# Antibody side chains at a helix and loop site of a RapZ domain

The site on the Nocardiopsis RapZ C-terminal domain-containing protein posed a mixed chemical problem: nonpolar helical surface lay among acidic and basic side chains, which are costly to remove from water without a partner. Structures and binding effects described here were model predictions, not experimental findings.

Target sequence: MNTLPEDLSGLTDRGAIKVLITSFGALHQDPPSGDAITVDLTKALHNPHTDPKMRTLTGLDHAVRRHMETTPGSRAVVERTVDRVLAAMAYHDGHGELTEVHVYCQGGRHRSVWVAEETAAHLRALGIGVEVEHRHIFRGVVQP

Starting antibody Fv: VH: QITLKESGPTLVKPTQTLTLTCTVSGFSLADWHVHWIRQPPGKALEWLGVITYFGHKIYNAAFMSRLTITKDNSKNQVVLTMNNMDPVDTATYYCARYDSDIQYLDYWGQGTLVTVSS VL: DIQMTQSPSSLSASVGDRVTITCKASQDISNYLAWYQQKPGKAPKLLIYDGSNRYTGVPDRFSGSGYGTDFTFTISSLQPEDIATYFCQQAKSYPPTFGQGTKLEIK

The predicted pose of the binder on its target:
């Protein structure tokens, strides 16, 4: 994929889904299937689950979102993920395919949910139609 | 307090290049996208383009051959450059902040009128 | 591009009146529509997003409704400070496009 994102005007309709982002937790042993851009967060970002105030929250809650915004490396992961999606979109759209992204951390409730939502939000700000699935957001906490 | 303020020349001659600066306060350009919009006298607003907080850009196809948007996060500035100005480009030019959570423009500058005439 | 047709172009009403402004999109925009208020010499302000959601701090006399192509903005009881131009914007596809505006005056 060597498509450069200089002009995205042919791909900028929020109602026309071009990207599917799935978050999941590696500890649930239930990954999504299929070929995708994979984003592994299991060692890359600080785990909010270690904070007692955040243990029962998800990456959709404001407290977790605020924490992730200030976590070192979190914005860089989102930026890299956005760039990987933009580089792939013209190819997949030209083949009648969605661009699929799989984002995971260990539990699938905090880091991967936040990264998926922030990536989607940025792509939507570019006018790109994005669907987000959070596969394990409401499953119980898995103890190691 | 969130503010955006457009600044630059108020009079431009045909064929000249317009440069407008949007200076922001109360939020970071590292975290927020900025759009440029203009309104010709007596006409509807026209969207010109966006620069995202990661620096990705989309321009309105009608203007993209002569439009450039850049930013400097450390100076809190977003810069619009439009080449080859024509009297039909006379308009009030606005910059506006895009809120990714609601997906709409939540704060606008008051605008600056740019007149293009000989 | 999606064309937004707004009506009326201008409107004069008394304090306490119910005021209604409409926007029609040239194609289906789902609920991706915003309403803005702009007072003379001031920056535009977001009032309504996603067709019907009030932005933070917006008084509840302002409301929006609609889906698809036909959208309505309502002021339930007009106040003197509501003198402004009101305009809609579709946010479904780039370029975002705007209605021409409705100038609201108090009788």
């Amino acid at each position: 994929m060597n498509t450069l994102p200089e002009d995205l005007s042919g791909l900028t309709d929020r109602g026309a889904i071009k990207v599917l982002i799935t978050s999941f937790g590696a500890l649930h042993q239930d990954p999504p299937s299929g070929d995708a851009i994979t984003v592994d967060l299991t060692k890359a970002l600080h785990n909010p689950h270690t904070d007692p105030k955040m243990r029962t929250l998800t990456g959709l809650d404001h407290a977790v979102r605020r924490h992730m915004e200030t976590t070192p490396g979190s914005r860089a992961v989102v930026e890299r993920t956005v760039d990987r999606v933009l580089a792939a979109m013209a190819y997949h759209d030209g083949h009648g395919e969605l661009t699929e992204v799989h984002v995971y951390c260990q539990g699938g409730r905090h880091r991967s949910v936040w990264v998926a939502e922030e990536t989607a939000a940025h792509l939507r700000a570019l006018g790109i139609g994005v669907e987000v699935e959070h596969r394990h957001i409401f499953r119980g906490v898995v103890q190691p | 307090q969130i503010t955006l303020k457009e600044s630059g020349p108020t009079l431009v001659k045909p064929t000249q290049t317009l440069t407008l600066t949007c200076t922001v306060s109360g939020f970071s350009l590292a975290d927020w996208h900025v759009h440029w919009i203009r309104q010709p006298p007596g006409k509807a607003l026209e969207w010109l383009g966006v620069i995202t907080y990661f620096g990705h850009k989309i321009y309105n196809a009608a203007f993209m051959s002569r439009l450039t948007i850049t930013k400097d996060n450390s100076k809190n500035q977003v810069v619009l450059t439009m080449n080859n100005m024509d009297p039909v480009d006379t308009a009030t030019y606005y910059c506006a902040r895009y809120d990714s959570d609601i997906q709409y423009l939540d704060y606008w500058g008051q605008g600056t009128l740019v007149t293009v005439s000989s | 591009d999606i064309q937004m047709t707004q009506s009326p172009s201008s409107l004069s009403a008394s304090v306490g009146d119910r005021v209604t402004i409409t926007c029609k999109a040239s194609q289906d925009i789902s609920n991706y529509l915003a309403w803005y208020q702009q007072k003379p010499g001031k920056a535009p302000k977001l009032l309504i997003y996603d067709g019907s959601n009030r932005y933070t701090g917006v008084p509840d006399r302002f409301s929006g409704s609609g889906y698809g192509t036909d959208f309505t903005f309502t002021i339930s009881s007009l106040q003197p400070e509501d003198i402004a131009t009101y305009f809609c914007q579709q946010a479904k596809s780039y370029p975002p496009t705007f209605g021409q505006g409705t100038k609201l005056e108090i009788k």

HC and LC mark the antibody's heavy and light chains, each numbered sequentially; residues without a chain label belong to the target. Each variant was made from, and compared with, the best design so far, called the baseline.

## The Arg14 loop and the His122 helix

The variant combining HC glutamine 103 to glutamate and LC serine 93 to lysine was predicted to engage the target more strongly. HC Glu103 replaced hydrogen bonds to Arg14 with a salt bridge, while LC Lys93 lay against Asp13 as serine had. Both added complementary charge, so either may have helped. The pair entered the baseline.

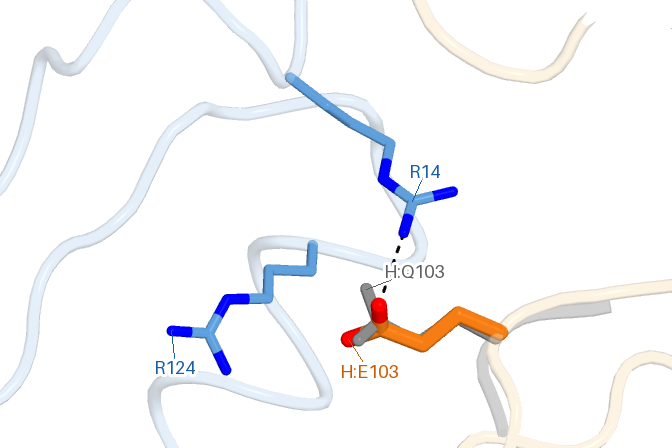
HC glutamine 103 to glutamate beside Arg14 and Arg124, with the old side chain gray, the new one orange and target residues blue. Here and below, any dashes link polar atoms that lie close in one sampled model; a bond that most other predictions lack is treated as absent in the text.

HC tyrosine 53 to leucine with LC lysine 93 to serine amounted to a large downgrade in predicted binding. The new residues still touched His122 and Asp13, respectively, but hydrogen bonds from the HC Ala30 backbone to Arg75 and from HC Thr52 to His122 disappeared. These losses, or the missing charge near Asp13, may have been responsible.

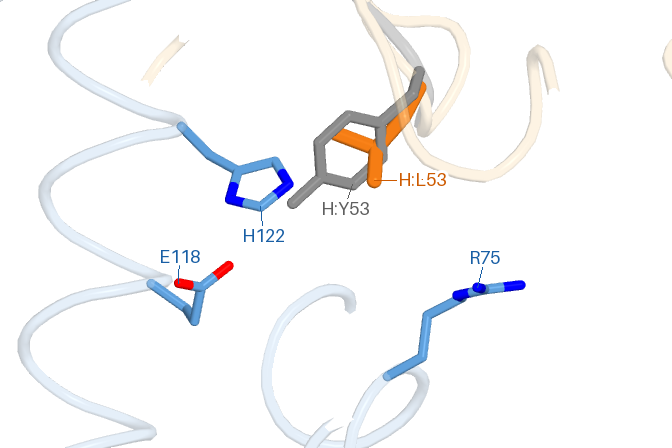
HC tyrosine 53 to leucine, with Arg75, Glu118 and His122.

With HC tyrosine 53 to arginine and LC leucine 33 to phenylalanine applied, modelled binding was enhanced. HC Arg53 kept the His122 contact and added a salt bridge to Glu118, plausibly outweighing repulsion from nearby Arg75. HC His56 switched from hydrogen bonding to packing against His122, and LC Ala91 lost its backbone bond to Arg14. LC position 33 had no persistent target contact before or after. Both mutations were retained.

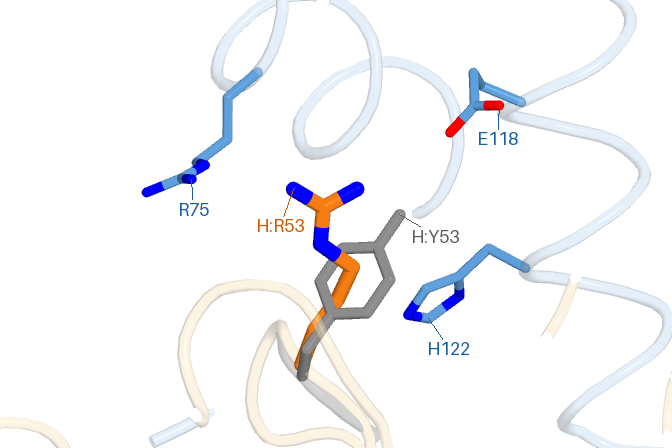
HC tyrosine 53 to arginine, with Arg75, Glu118 and His122.

The computed outcome of HC serine 100 to threonine with LC lysine 92 to asparagine was a large loss of engagement. HC Ser100 had only grazed Ala121, whereas LC Lys92 had formed a salt bridge with Asp13 and a backbone hydrogen bond with Arg14. Losing that charge was a plausible cause, but the variant could not be placed reliably.

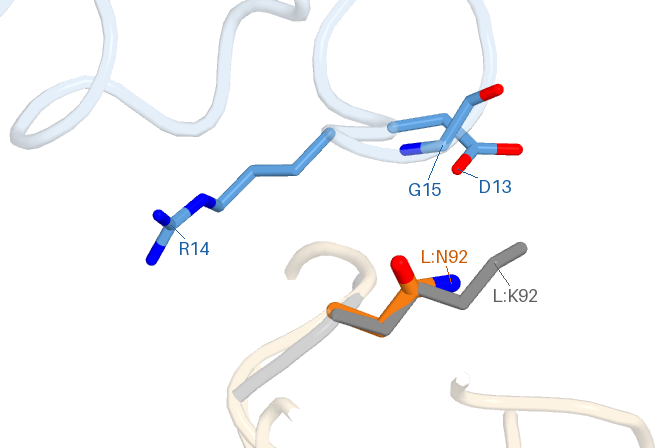
LC lysine 92 to asparagine, with Asp13, Arg14 and Gly15.

Predicted engagement faded sharply in the variant carrying HC arginine 53 to leucine and LC lysine 93 to serine. Contacts with His122 and Asp13 survived, but the Glu118 salt bridge vanished and HC His56 left Leu126. Removing two positive charges near target carboxylates probably contributed.

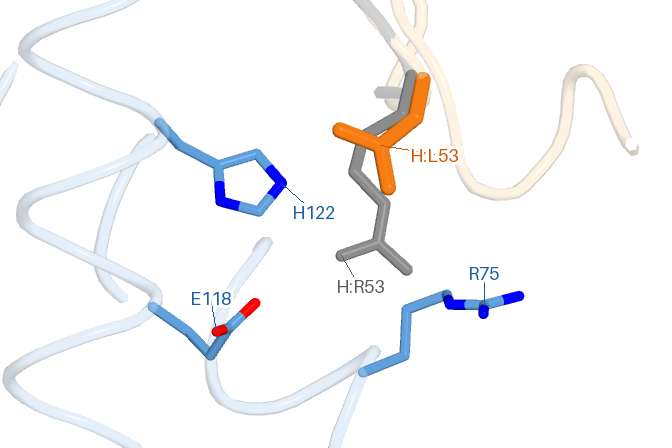
HC arginine 53 to leucine, with Arg75, Glu118 and His122.

## Arg65 and the surface around Val78

HC aspartate 101 to tryptophan with LC lysine 93 to asparagine represented a major downgrade to modelled binding. The indole lay against His62 and Arg65 in place of a salt bridge to Arg65. LC Asn93 still met Asp13, but neighbouring LC Tyr94 lost its packing and backbone hydrogen bond with Thr12, suggesting a disturbed light-chain loop.

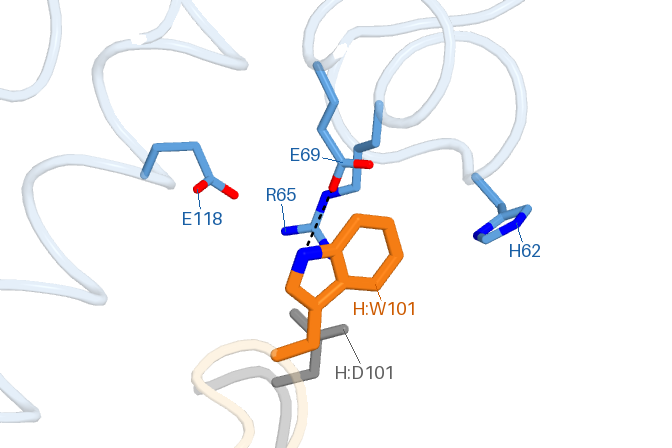
HC aspartate 101 to tryptophan, with His62, Arg65, Glu69 and Glu118.

With HC phenylalanine 54 to lysine and LC lysine 93 to asparagine applied, expected binding was greatly reduced. The ring had rested against Arg75, Val78, Glu79 and His122, and LC Lys93 against Asp13. No dependable complex emerged, but a flexible, charged side chain seemed a poor substitute for that broad nonpolar face.

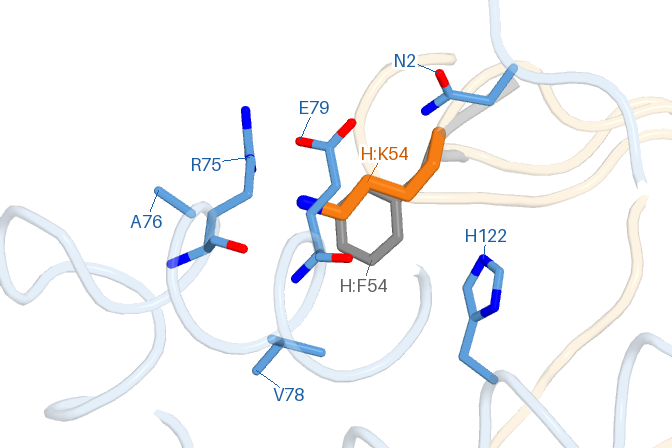
HC phenylalanine 54 to lysine, overlaid on the earlier design's pose beside Arg75, Val78, Glu79 and His122.

The predicted result of HC phenylalanine 54 to glutamine with HC glutamate 103 to aspartate was a severe loss of engagement. The binding arrangement was left uncertain. Glutamine removed the aromatic surface beside Val78, and the shorter aspartate may have struggled to reach glutamate's partner, Arg14.

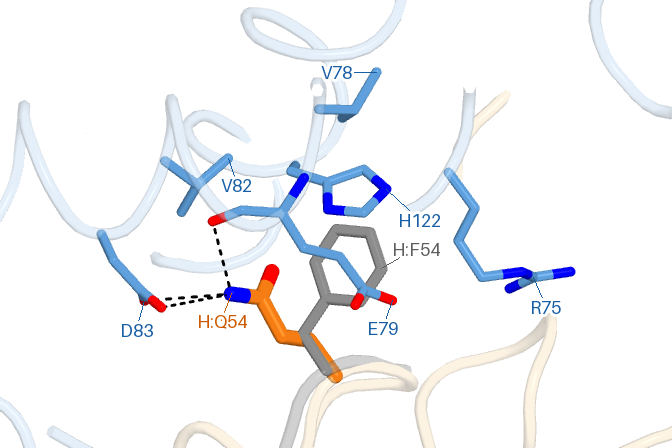
HC phenylalanine 54 to glutamine, with Arg75, Val78, Glu79 and His122.

## The Ala125 helix end and adjoining surfaces

Engagement was predicted to remain steady for the variant with HC tyrosine 98 to tryptophan and LC tyrosine 94 to threonine. HC Trp98 preserved the Ala125 contact. LC Thr94 held Thr12 but gave up Leu126, Gly127 and a hydrogen bond to the Ala125 backbone. New hydrogen bonds to Arg14 from HC Glu103 and LC Tyr32 may have compensated. The baseline was unchanged.

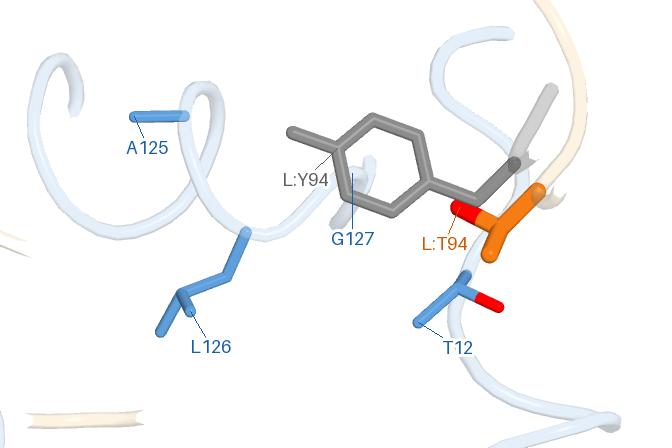
LC tyrosine 94 to threonine, with Thr12, Ala125, Leu126 and Gly127.

HC phenylalanine 54 to lysine with HC glutamate 103 to glutamine was a steep downgrade to computed binding. The pair removed both the ring beside Val78 and the charge facing Arg14, and gave no trustworthy placement. Ring loss, shared with two earlier unplaced variants, appeared the likelier cause.

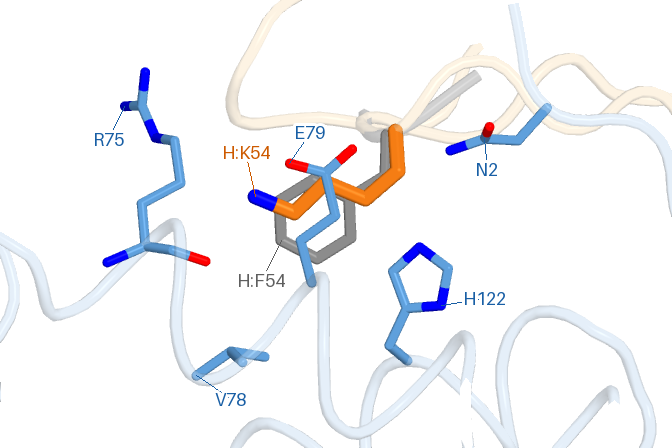
HC phenylalanine 54 to lysine, superimposed on the earlier design's pose near Asn2, Arg75, Val78, Glu79 and His122.

With HC arginine 53 to leucine and LC tyrosine 94 to methionine applied, predicted binding was roughly maintained. Leucine kept His122 without the Glu118 salt bridge, and methionine covered Thr12, Leu126 and Gly127 without the bond to Ala125. Neither was adopted. Leucine was thus tolerable here, hinting that the earlier leucine variants had suffered partly from losing LC Lys93.

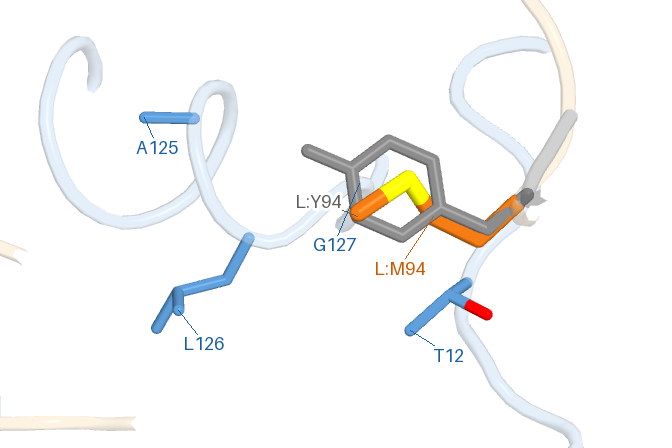
LC tyrosine 94 to methionine, with Thr12, Ala125, Leu126 and Gly127.

The modelled outcome of HC aspartate 101 to serine with LC proline 96 to leucine was an improvement in engagement. Serine relinquished the Arg65 salt bridge and found no stable partner, while LC position 96 lacked one throughout. The contacts did not explain the gain. Both mutations joined the baseline.

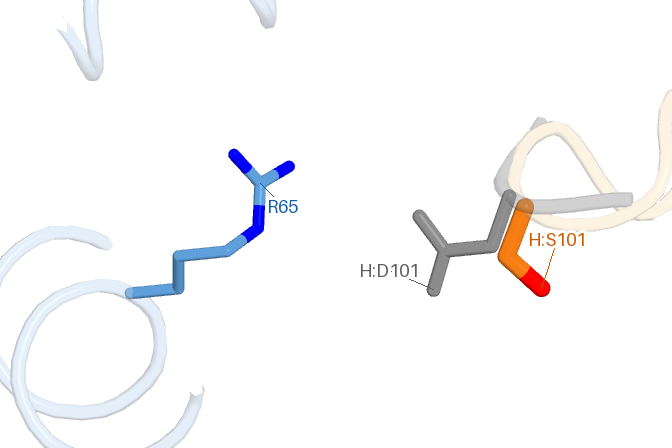
HC aspartate 101 to serine, with Arg65.

## The contacts of CDR-H2 and CDR-L3

Computed engagement fell steeply for the variant bearing HC phenylalanine 54 to asparagine and LC lysine 93 to leucine. The original residues had touched Val78, Glu79 and His122 on one side and Asp13 on the other, and their replacements could not be located with confidence. Lost aromatic packing and lost charge complementarity were both plausible causes.

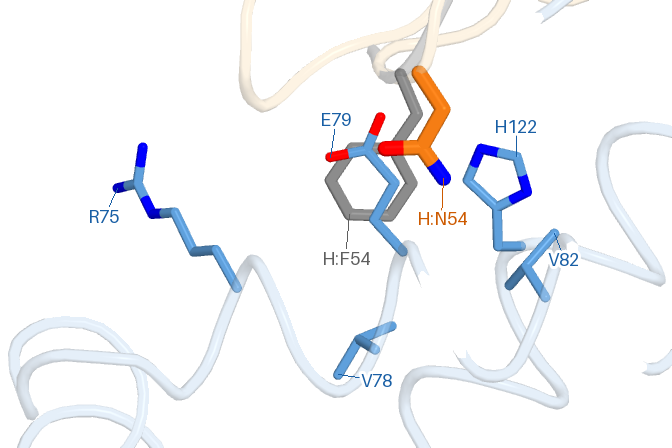
HC phenylalanine 54 to asparagine, overlaid on the earlier design's pose beside Val78, Glu79 and His122.

HC arginine 53 to proline with HC tyrosine 98 to tryptophan counted as a large downgrade to expected binding. HC Trp98 still met Ala125, but proline lost the Glu118 salt bridge and scarcely reached His122. HC Thr52 also lost its hydrogen bond to His122, and HC His56 its packing there, suggesting that proline's constrained backbone distorted the loop.

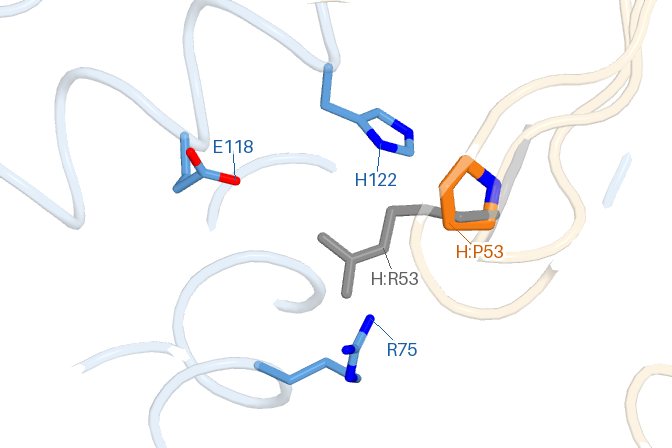
HC arginine 53 to proline, with Arg75, Glu118 and His122.

With HC glutamate 103 to glutamine and LC lysine 93 to serine applied, predicted binding was reduced. Glutamine offered Arg14 a hydrogen bond instead of a salt bridge, serine only brushed Thr12 and Asp13, and LC Tyr94 lost its backbone bond to Thr12. This reversal of the first variant again favored the charged pair.

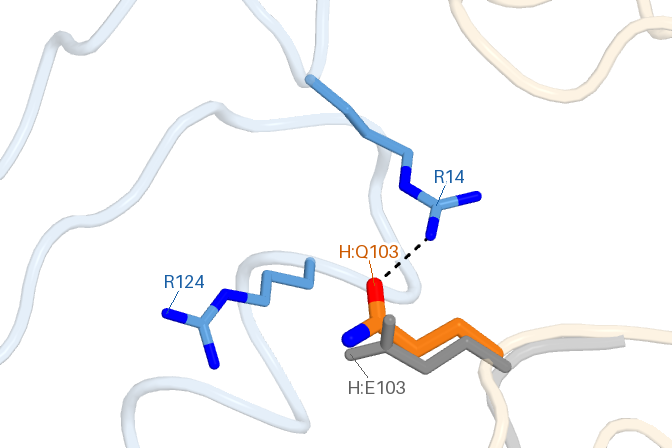
HC glutamate 103 to glutamine, with Arg14 and Arg124.

The computed result of LC lysine 93 to asparagine with LC tyrosine 94 to asparagine was a loss of engagement. LC Asn93 touched Asp13 without offering a charge. LC Asn94 kept Thr12 and bonded to the backbone of Leu126 instead of Ala125, apparently too little to offset the missing charge and tyrosine's packing across Ala125, Leu126 and Gly127.

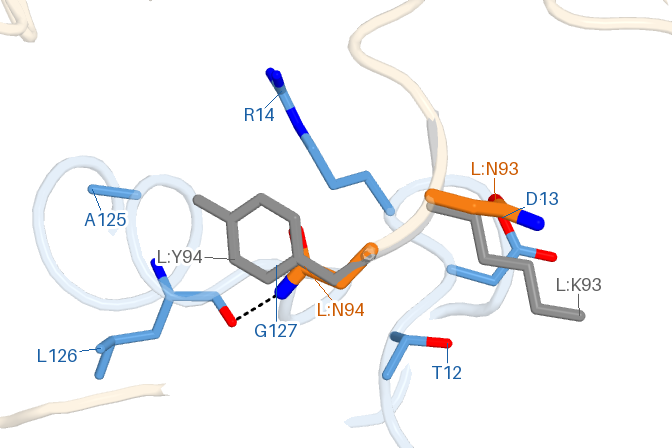
LC lysine 93 and LC tyrosine 94 each to asparagine, with Thr12, Asp13, Ala125 and Leu126.

Modelled engagement held about steady in the variant with HC isoleucine 58 to asparagine and HC glutamate 103 to glutamine. Asparagine kept Leu4 and exchanged packing against Leu126 for a hydrogen bond to its backbone. Glutamine and the LC Ala91 backbone both hydrogen bonded to Arg14, perhaps making up for the salt bridge. Neither mutation was kept.

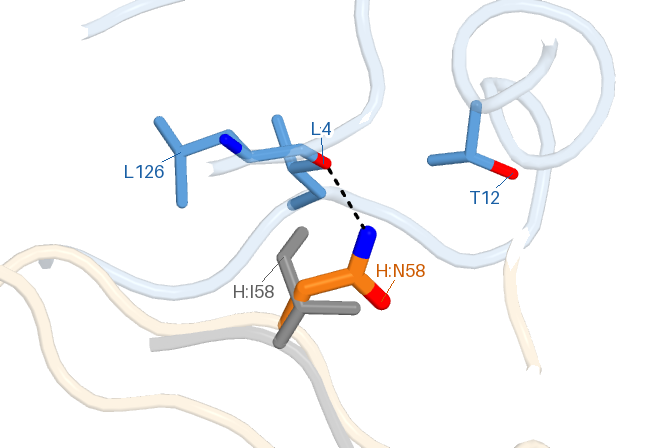
HC isoleucine 58 to asparagine, with Leu4, Thr12 and Leu126.

## The whole interface

The best design carried HC Arg53, HC Ser101, HC Glu103, LC Phe33, LC Lys93 and LC Leu96. It was predicted to bind far better than the starting antibody, through a confidently modelled interface.

Final sequence: VH: QITLKESGPTLVKPTQTLTLTCTVSGFSLADWHVHWIRQPPGKALEWLGVITRFGHKIYNAAFMSRLTITKDNSKNQVVLTMNNMDPVDTATYYCARYDSSIEYLDYWGQGTLVTVSS VL: DIQMTQSPSSLSASVGDRVTITCKASQDISNYFAWYQQKPGKAPKLLIYDGSNRYTGVPDRFSGSGYGTDFTFTISSLQPEDIATYFCQQAKKYPLTFGQGTKLEIK

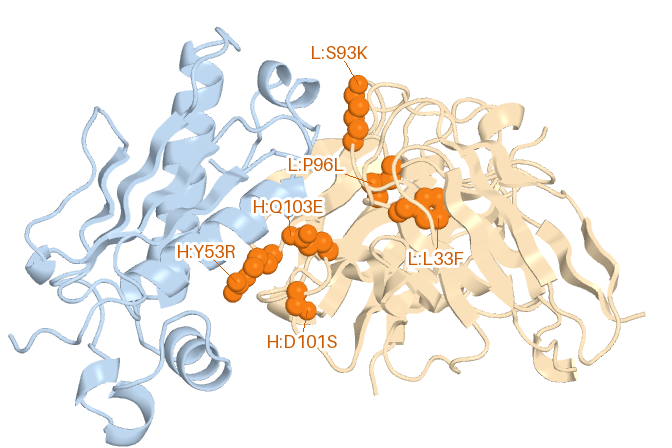
The final complex, with the target pale blue, the antibody pale orange and side chains differing from the start as orange spheres.

Because mutations came in pairs, individual preferences remained inferences. The predictions most consistently favored an aromatic ring at HC 54 against Val78, Glu79 and His122, and lysine at LC 93 beside Asp13, with more limited support for lysine at LC 92. They also favored arginine at HC 53 near Glu118 and glutamate at HC 103 facing Arg14, although leucine and glutamine, respectively, were each tolerated in one pairing. HC Thr52 and HC His56 supplied hydrogen bonds to His122 and Asp83 but were never varied.

Around Ala125 and Leu126 the predictions allowed more latitude: particular pairings accepted methionine or threonine at LC 94, tryptophan at HC 98 and asparagine at HC 58. The Arg65 salt bridge appeared dispensable, with serine at HC 101 in the best design. The predictions disfavored combinations that put a polar or charged residue at HC 54, proline at HC 53 or tryptophan at HC 101, or that removed either light-chain lysine beside Asp13.